User: Which surface does this antibody Fv cover on its target, a 2Fe-2S ferredoxin-type domain-containing protein from Candidatus Gracilibacteria?

Target: MITIKDSNGNILKELPADLNKTLLEQLTEAGIDIPAACYTGVCGACMCEIEKGSDKINKNFTGEEGFPTDETEVMTCIAGITDPDAEIILKNIY

Starting design: VH: EVQLQQSGAELVRPGASVKLSCTASGFTFTKYFMHWVKQRPEQGLEWIGRIYPKSGATRYAPKFQDKATITADTSSNTAYLQLSSLTSEDTAVYYCTRQDFYGDEIDSYWGQGTTLTVSS VL: DIQMTQTTSSLSASLGDRVTISCRASQDIRVPPNWYQQKPDGTVKLLIYYDGSLQSGVPSRFSGSGSGTDYSLTISNLEQEDIATYFCQQFVYLPLTFGGGTKLEIK

In silico complex, binder last:
């Protein structure tokens, strides 16, 4: 289960996890408008804060290295989920 | 209003080190990448590297890997560029910049530049 | 490293002219580059970003185009205020890289 919050902490949507897609793909398909520009994890537009489930996120799911983030952040355009039963909570930074 | 205020011009001798500063205001300093850019007339603009102030994580262009050190002090909202073993090739204007790729208000914010002169 | 090449380093044109400034990437950069304007006083501002979008406050006489490795900035109906140096920048792969710049002068 993925929960996405706005920058104020309000829940925007909850959706089932899909292990075959990036976080950005899943959020975009659910109608959540996450900014993206480079799709390589370099520019930072797609970055979200991780409130829960960081240990269940593969930060280079696409194979792109991107910019290093700390344990509370993820570049959604290059990251995926590693566990189908994971409970993931993401928050917009911007 | 987003502002990036850079430290004043520097005149230094070859072989020395210098630390340039960039103080941010008008935004949450820890949430944005801060970049440093070098400009010499013959070379144009060169990306030195960037820092994410929240974590201190950095990346550098290979050319600057052994020349530059980028740090940030989140208590003073200040990013720093330290340049070591200065030579005449380091004479340039140095900019700090914040670049956003979010939403409909994508923009870039540049400091006024700091002139560094390396002279014997 | 991706090299961004602006083969024209200096360009002279008349008021009212249409000019095109080219920028070539050494490999496919997948996303159009940013374009910056640097005025003679050193002030830098973003003109064109992602997909060729105009930054707020930039006149519609500026436009970006291109794909793959070949990109350009077009300035229509040149005005005196357009005297500046123009840079492209790719932001898709590290290290970030700029073109060498094209200085525009009005004759």
């Amino acid at each position: 289960m993925i929960t996405i919050k706005d920058s104020n902490g309000n829940i925007l949507k909850e959706l089932p996890a899909d292990l075959n897609k990036t976080l950005l793909e899943q959020l975009t398909e659910a109608g959540i408008d996450i900014p993206a520009a480079c799709y390589t994890g370099v520019c930072g537009a797609c970055m979200c804060e991780i409130e829960k489930g960081s240990d269940k996120i593969n930060k280079n799911f696409t194979g792109e290295e991107g910019f290093p983030t700390d344990e509370t952040e993820v570049m959604t355009c290059i990251a995926g989920i590693t566990d189908p039963d994971a409970e993931i909570i993401l928050k917009n930074i911007y | 209003e987003v502002q990036l205020q850079q430290s004043g011009a520097e005149l230094v001798r070859p072989g020395a080190s210098v630390k340039l500063s960039c103080t941010a205001s008008g935004f949450t300093f820890t949430k944005y990448f801060m970049h440093w850019v070098k400009q010499r007339p013959e070379q144009g603009l060169e990306w030195i590297g960037r820092i994410y102030p929240k974590s201190g994580a950095t990346r550098y262009a290979p050319k600057f890997q052994d020349k530059a050190t980028i740090t940030a002090d989140t208590s003073s909202n200040t990013a720093y560029l330290q340049l070591s073993s200065l030579t005449s090739e380091d004479t340039a204007v140095y900019y700090c910049t914040r670049q956003d790729f979010y939403g409909d208000e994508i923009d870039s914010y540049w400091g006024q530049g700091t002139t560094l002169t390396v002279s014997s | 490293d991706i090299q961004m090449t602006q083969t024209t380093s200096s360009l002279s044109a008349s008021l009212g002219d249409r000019v095109t400034i080219s920028c070539r990437a050494s490999q496919d950069i997948r996303v159009p580059p940013n374009w910056y304007q640097q005025k003679p006083d050193g002030t830098v501002k973003l003109l064109i970003y992602y997909d060729g979008s105009l930054q707020s406050g930039v006149p519609s006489r500026f436009s970006g185009s291109g794909s793959g490795t070949d990109y350009s900035l077009t300035i229509s109906n040149l005005e005196q205020e357009d005297i500046a140096t123009y840079f492209c920048q790719q932001f898709v792969y590290l290290p970030l890289t700029f073109g060498g710049g094209t200085k525009l002068e009005i004759k």

Advisor: Mostly loops: a cysteine-rich stretch from P35 to G44, an acidic region around F67, and the C-terminal I93 and Y94. Binder residues carry H: or L: for the heavy or light chain, target residues have no prefix, and numbering is sequential along each chain. H:F33 and H:Y52 lie against F67, H:K54 pairs with E73, and the light chain covers A37, C38, T40 and V42. Every structure and outcome here is computed, not measured.

User: Is predicted binding preserved in the H:F33W + H:A57Q variant?

Advisor: No, it's reduced. Originally, H:F33 in CDR-H1 rests on C43, G44, F67 and M75, and H:A57 in CDR-H2 touches F67. Both replacements are larger, but the variant cannot be placed reliably, so crowding is only a guess. The starting design remains the current lead.

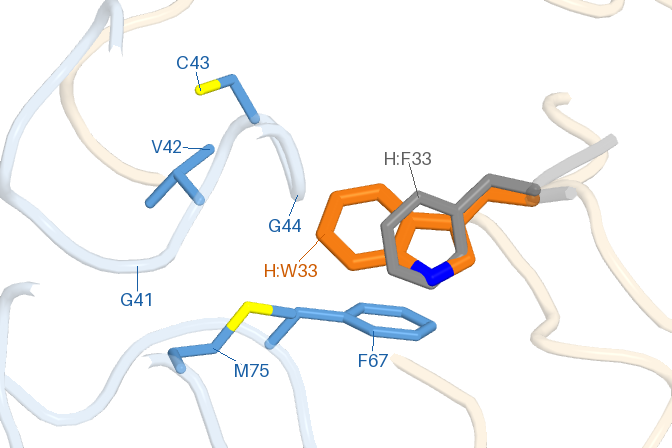
H:F33W near C43, G44, F67 and M75, with the old side chain gray, the new one orange and target residues blue. Dashes in these pictures mark polar contacts in a single prediction; the description keeps to bonds found in a majority of the models.

User: Which direction does binding move with H:F33I + H:G103L?

Advisor: Downward, in the prediction. Isoleucine removes the ring next to F67, while leucine adds bulk where H:G103 in CDR-H3 only grazes P35. Without a dependable structure, I can't describe their new contacts.

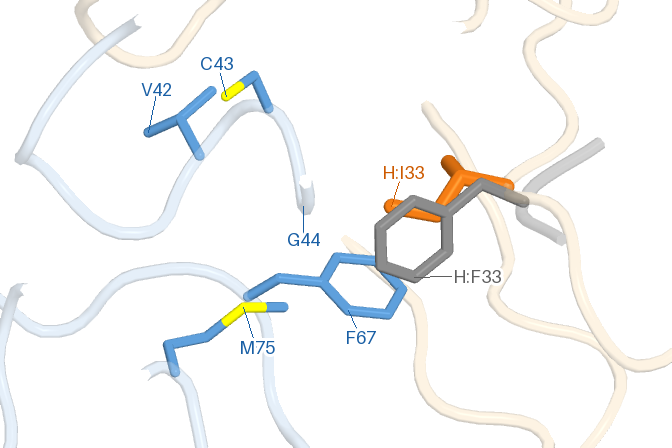
H:F33I beside C43, G44, F67 and M75.

User: Estimate whether H:F33Y + H:Y52V improves, impairs, or maintains binding.

Advisor: It likely impairs it. H:Y52 contacts M47 and F67 and hydrogen-bonds to E73, a bond valine's side chain cannot make. Tyrosine at H:33 brings a hydroxyl into largely nonpolar surroundings. Either could matter, though the variant's placement is uncertain.

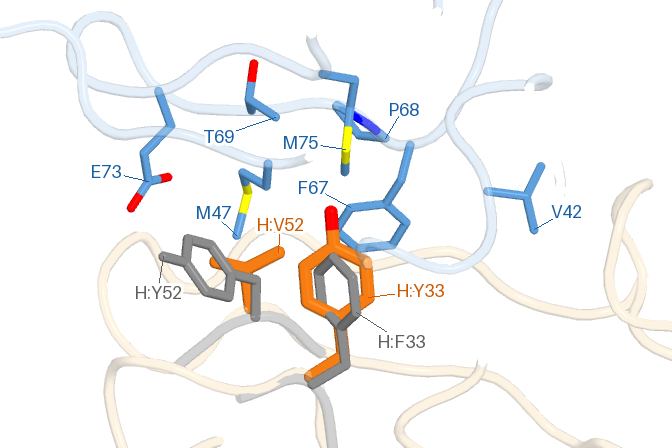
H:F33Y + H:Y52V laid onto the earlier pose, near M47, F67 and E73.

User: Is H:Y102M + H:D104W expected to enhance or reduce affinity?

Advisor: It's expected to enhance it, and becomes the current lead. In CDR-H3, methionine keeps the tyrosine's contact with Y94 but gives up P35. H:D104 has no stable partner, whereas tryptophan spreads over D33, I34 and P35. Burying that patch plausibly helps, although this step doesn't separate the substitutions.

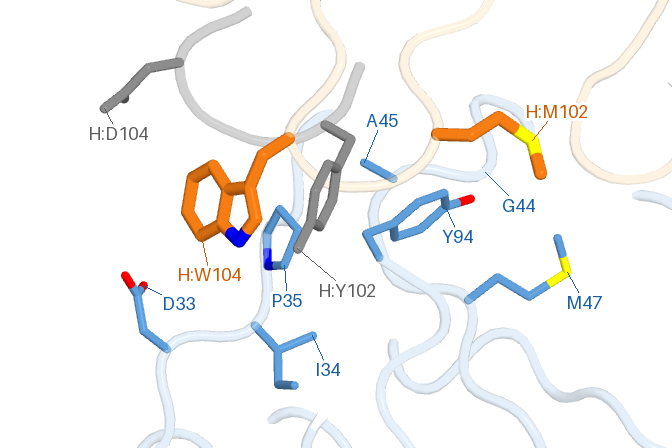
H:Y102M + H:D104W near D33, I34, P35 and Y94, with the old binder laid onto the new pose.

User: Choose one label for H:F33L: beneficial, detrimental, or neutral.

Advisor: Detrimental, by a large predicted margin. In the current lead, H:F33 sits against F67 and M75; with leucine, no trustworthy arrangement emerges. This lone substitution suggests that hydrophobicity is insufficient and the flat ring matters.

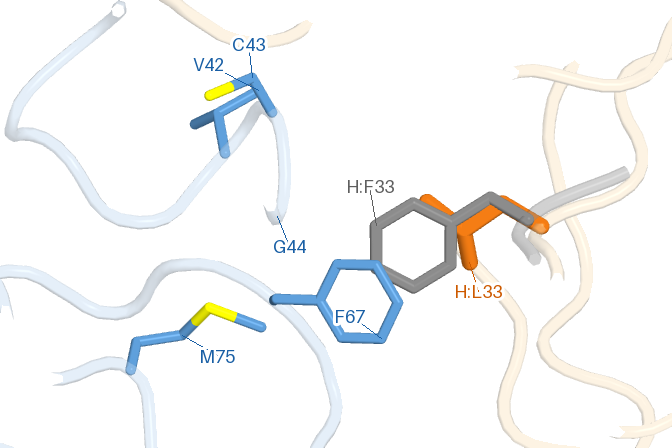
H:F33L beside C43, F67 and M75.

User: Is H:Y52R + H:A57R an upgrade over the current lead?

Advisor: Yes, a predicted upgrade, and both carry forward. H:R52 keeps F67, touches M47 in place of T69, and replaces the hydrogen bond to E73 with a salt bridge. H:R57 retains alanine's contacts with F67 and P68 and reaches D70. Arginine probably suits this region because its long stem can lie on nonpolar groups while its charge complements nearby acids.

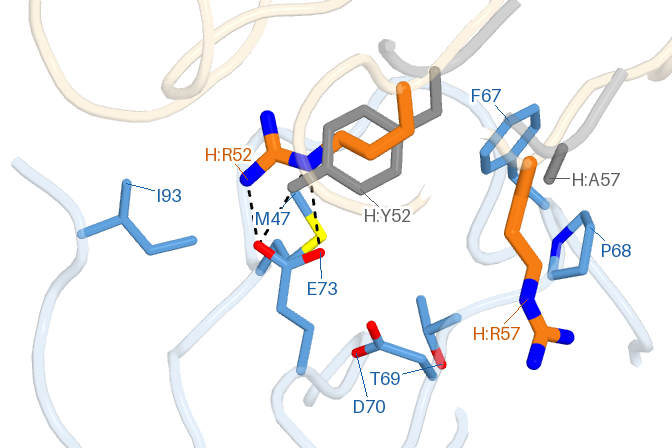
H:Y52R + H:A57R among M47, F67, P68, D70 and E73.

User: Does H:F33W + L:Y50V preserve binding?

Advisor: No, predicted binding falls. Tryptophan keeps M47 and F67 and adds G44 and M75, but valine in CDR-L2 scarcely reaches A37, where the tyrosine rests. Backbone hydrogen bonds from H:F101 and H:G103 to A45 also disappear. Those losses may outweigh the larger ring's extra packing.

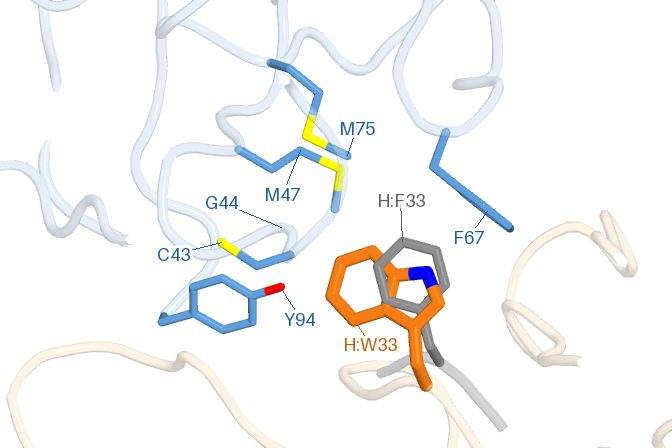
H:F33W with G44, M47, F67 and M75.

User: Which way does binding go with H:F33Y + H:F101Y?

Advisor: Downward, as modelled. H:Y101 keeps the C43 contact and backbone bond to A45, and adds packing against A45. H:Y33 holds F67 but loses M47, while H:R52 and H:R57 both come off F67. Disturbance around F67 is a possible cause.

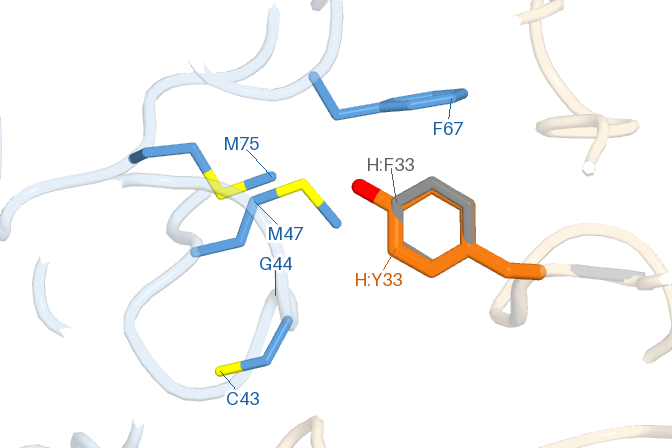
H:F33Y near M47, F67 and M75.

User: What is your estimate for H:S55Q + H:W104M: improved, impaired, or maintained binding?

Advisor: Likely impaired. Glutamine keeps serine's contact with D70, touches T69 and hydrogen-bonds to E73, although H:K54 loses its bond to T72. Methionine leaves the D33, I34 and P35 patch that tryptophan covers, which suggests a broad ring is useful there.

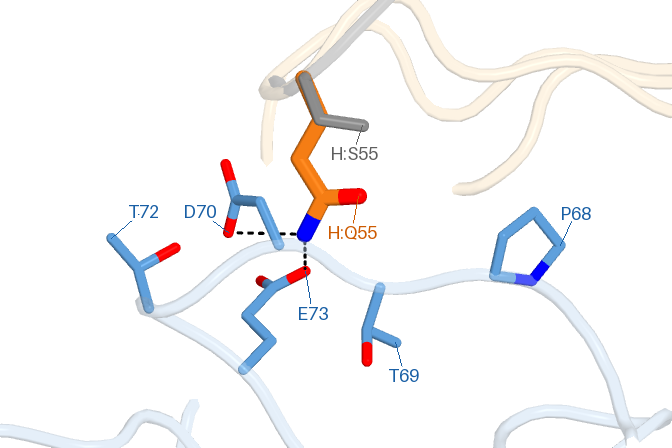
H:S55Q beside T69, D70, T72 and E73.

User: Would you expect H:M102Y to be affinity-enhancing or affinity-reducing?

Advisor: It's expected to be enhancing, so the current lead takes back its original tyrosine. Methionine contacts G44, M47 and Y94; tyrosine instead settles on A36 and A37. The CDR-H3 backbone bonds to A45 go, while H:K31 gains hydrogen bonds with I93 and Y94. The reversal suggests that H:D104W drives the earlier paired gain, though the background now differs.

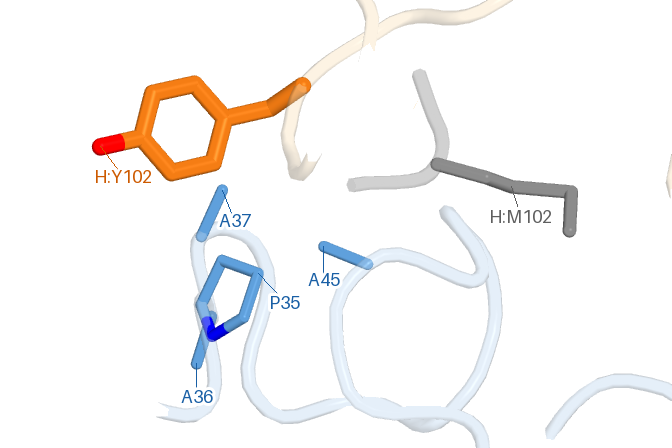
H:M102Y near P35, A36, A37 and A45, with the old binder laid onto the new pose.

User: Would you label H:Q99V beneficial, detrimental, or neutral?

Advisor: Detrimental, by prediction. Neither side chain at this CDR-H3 position consistently touches the target. However, H:Y102 shifts from A36 and A37 to Y94, and H:W104 trades Y94 for D33, so glutamine may act indirectly by shaping the loop.

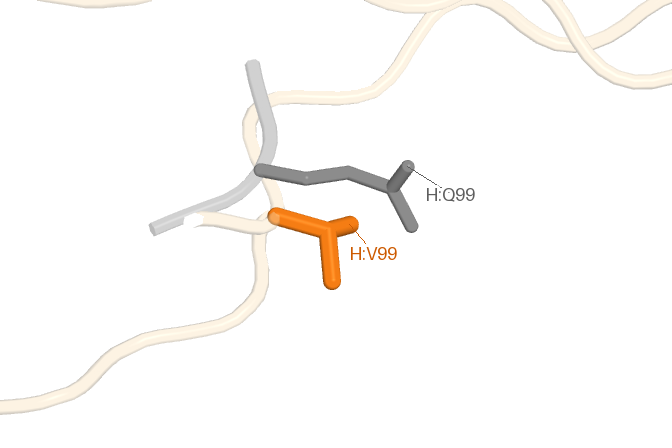
H:Q99V, with no target residue close enough to draw.

User: Does H:S55G + H:G103D upgrade the current lead?

Advisor: No, it's a large predicted downgrade. Glycine gives up most of serine's contact with D70. Aspartate only brushes P35, much like the glycine it replaces, and H:Y102 loses A36. An acid near D33, or reduced backbone freedom, could be costly, but the contacts alone don't explain so large a drop.

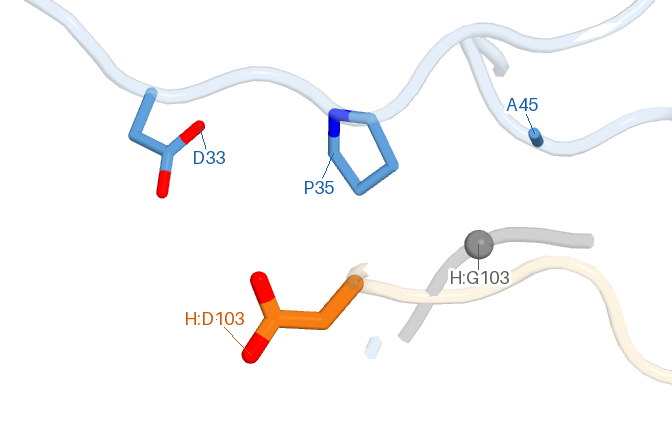
H:G103D near D33, P35 and A45.

User: Is binding preserved with H:F33L + H:Y102K?

Advisor: No, it's predicted to fall sharply. Leucine keeps F67 but loses M47, and lysine finds no lasting partner in place of tyrosine's A36 and A37. H:K54 also loses its bond to T72. Both rings plausibly fit these nonpolar spots better than their replacements.

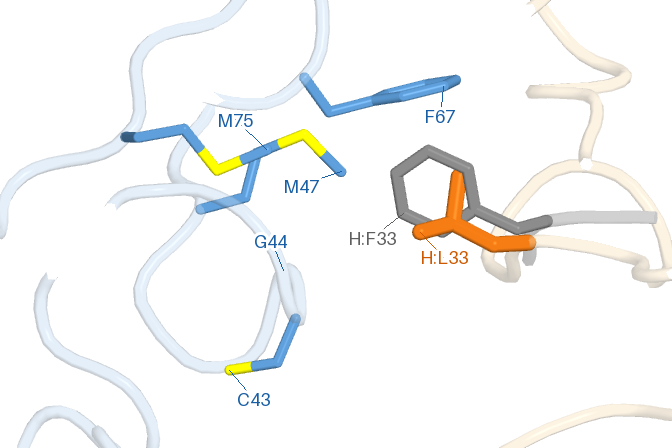
H:F33L with G44, M47 and F67.

User: In which direction does H:R57S + H:T58A move binding?

Advisor: Steeply downward, as computed. Arginine lies along F67, P68 and D70, whereas serine just skims D70. Alanine loses threonine's faint touch on F67 and P68, and H:R52 also leaves F67. Losing the long, positive side chain seems the likelier cause, though it isn't tested alone.

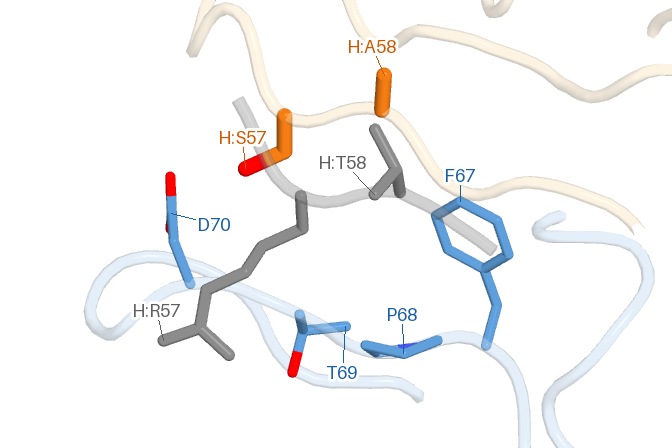
H:R57S + H:T58A beside F67, P68, T69 and D70.

User: Estimate whether H:F29S + H:D107E improves, impairs, or maintains binding.

Advisor: It likely improves it, and the pair joins the current lead. Neither position has a persistent target contact before or after. H:K31, however, exchanges its hydrogen bonds with I93 and Y94 for bonds to the backbone of A45 and M47, and H:Y32 leaves Y94. A loop adjustment is plausible, but the contacts don't reveal which substitution is responsible.

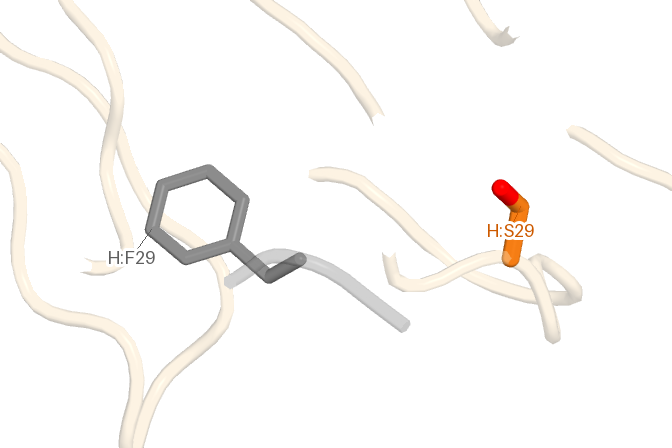
H:F29S, with the old binder laid onto the new pose and no target residue near enough to draw.

User: Which design is best overall?

Advisor: The one carrying H:F29S + H:Y52R + H:A57R + H:D104W + H:D107E. Its predicted binding is far better than the starting design's, and its interface is modelled with confidence.

Final design: VH: EVQLQQSGAELVRPGASVKLSCTASGFTSTKYFMHWVKQRPEQGLEWIGRIRPKSGRTRYAPKFQDKATITADTSSNTAYLQLSSLTSEDTAVYYCTRQDFYGWEIESYWGQGTTLTVSS VL: DIQMTQTTSSLSASLGDRVTISCRASQDIRVPPNWYQQKPDGTVKLLIYYDGSLQSGVPSRFSGSGSGTDYSLTISNLEQEDIATYFCQQFVYLPLTFGGGTKLEIK

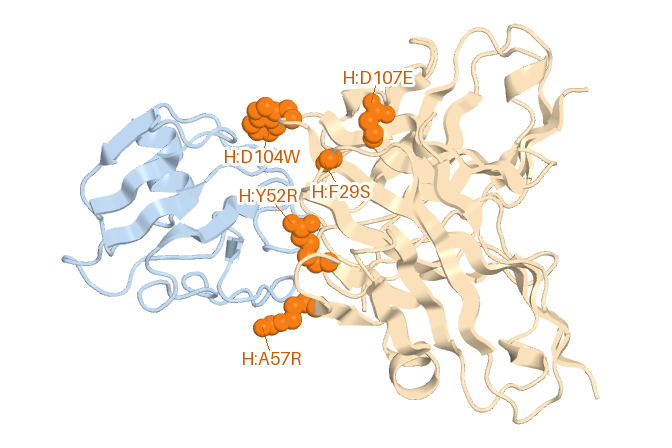
The whole final complex, with the target pale blue, the binder pale orange and side chains that differ from the start as orange spheres.

User: What does this target want from a binder?

Advisor: The predictions favor phenylalanine at H:33, against G44, M47 and F67, bordered by long, positive side chains: H:R52 pairing with E73, H:K54 with E49 and E73, and H:R57 lying along P68 to D70. In CDR-H3 they favor rings, with H:F101 on C43 to A45 and H:W104 by D33 and P35. Tyrosine is preferred to methionine at H:102, despite having no clear contact in the final complex. The light chain, largely unexplored, supplies packing from A37 to C43 and a salt bridge from L:R30 to E64.

They disfavor leucine at H:33 and valine at H:99, each tested alone. Paired substitutions also argue, less directly, against other replacements at H:33, shortening H:R57 or L:Y50, removing the H:W104 ring, lysine at H:102, and leucine or aspartate in place of H:G103.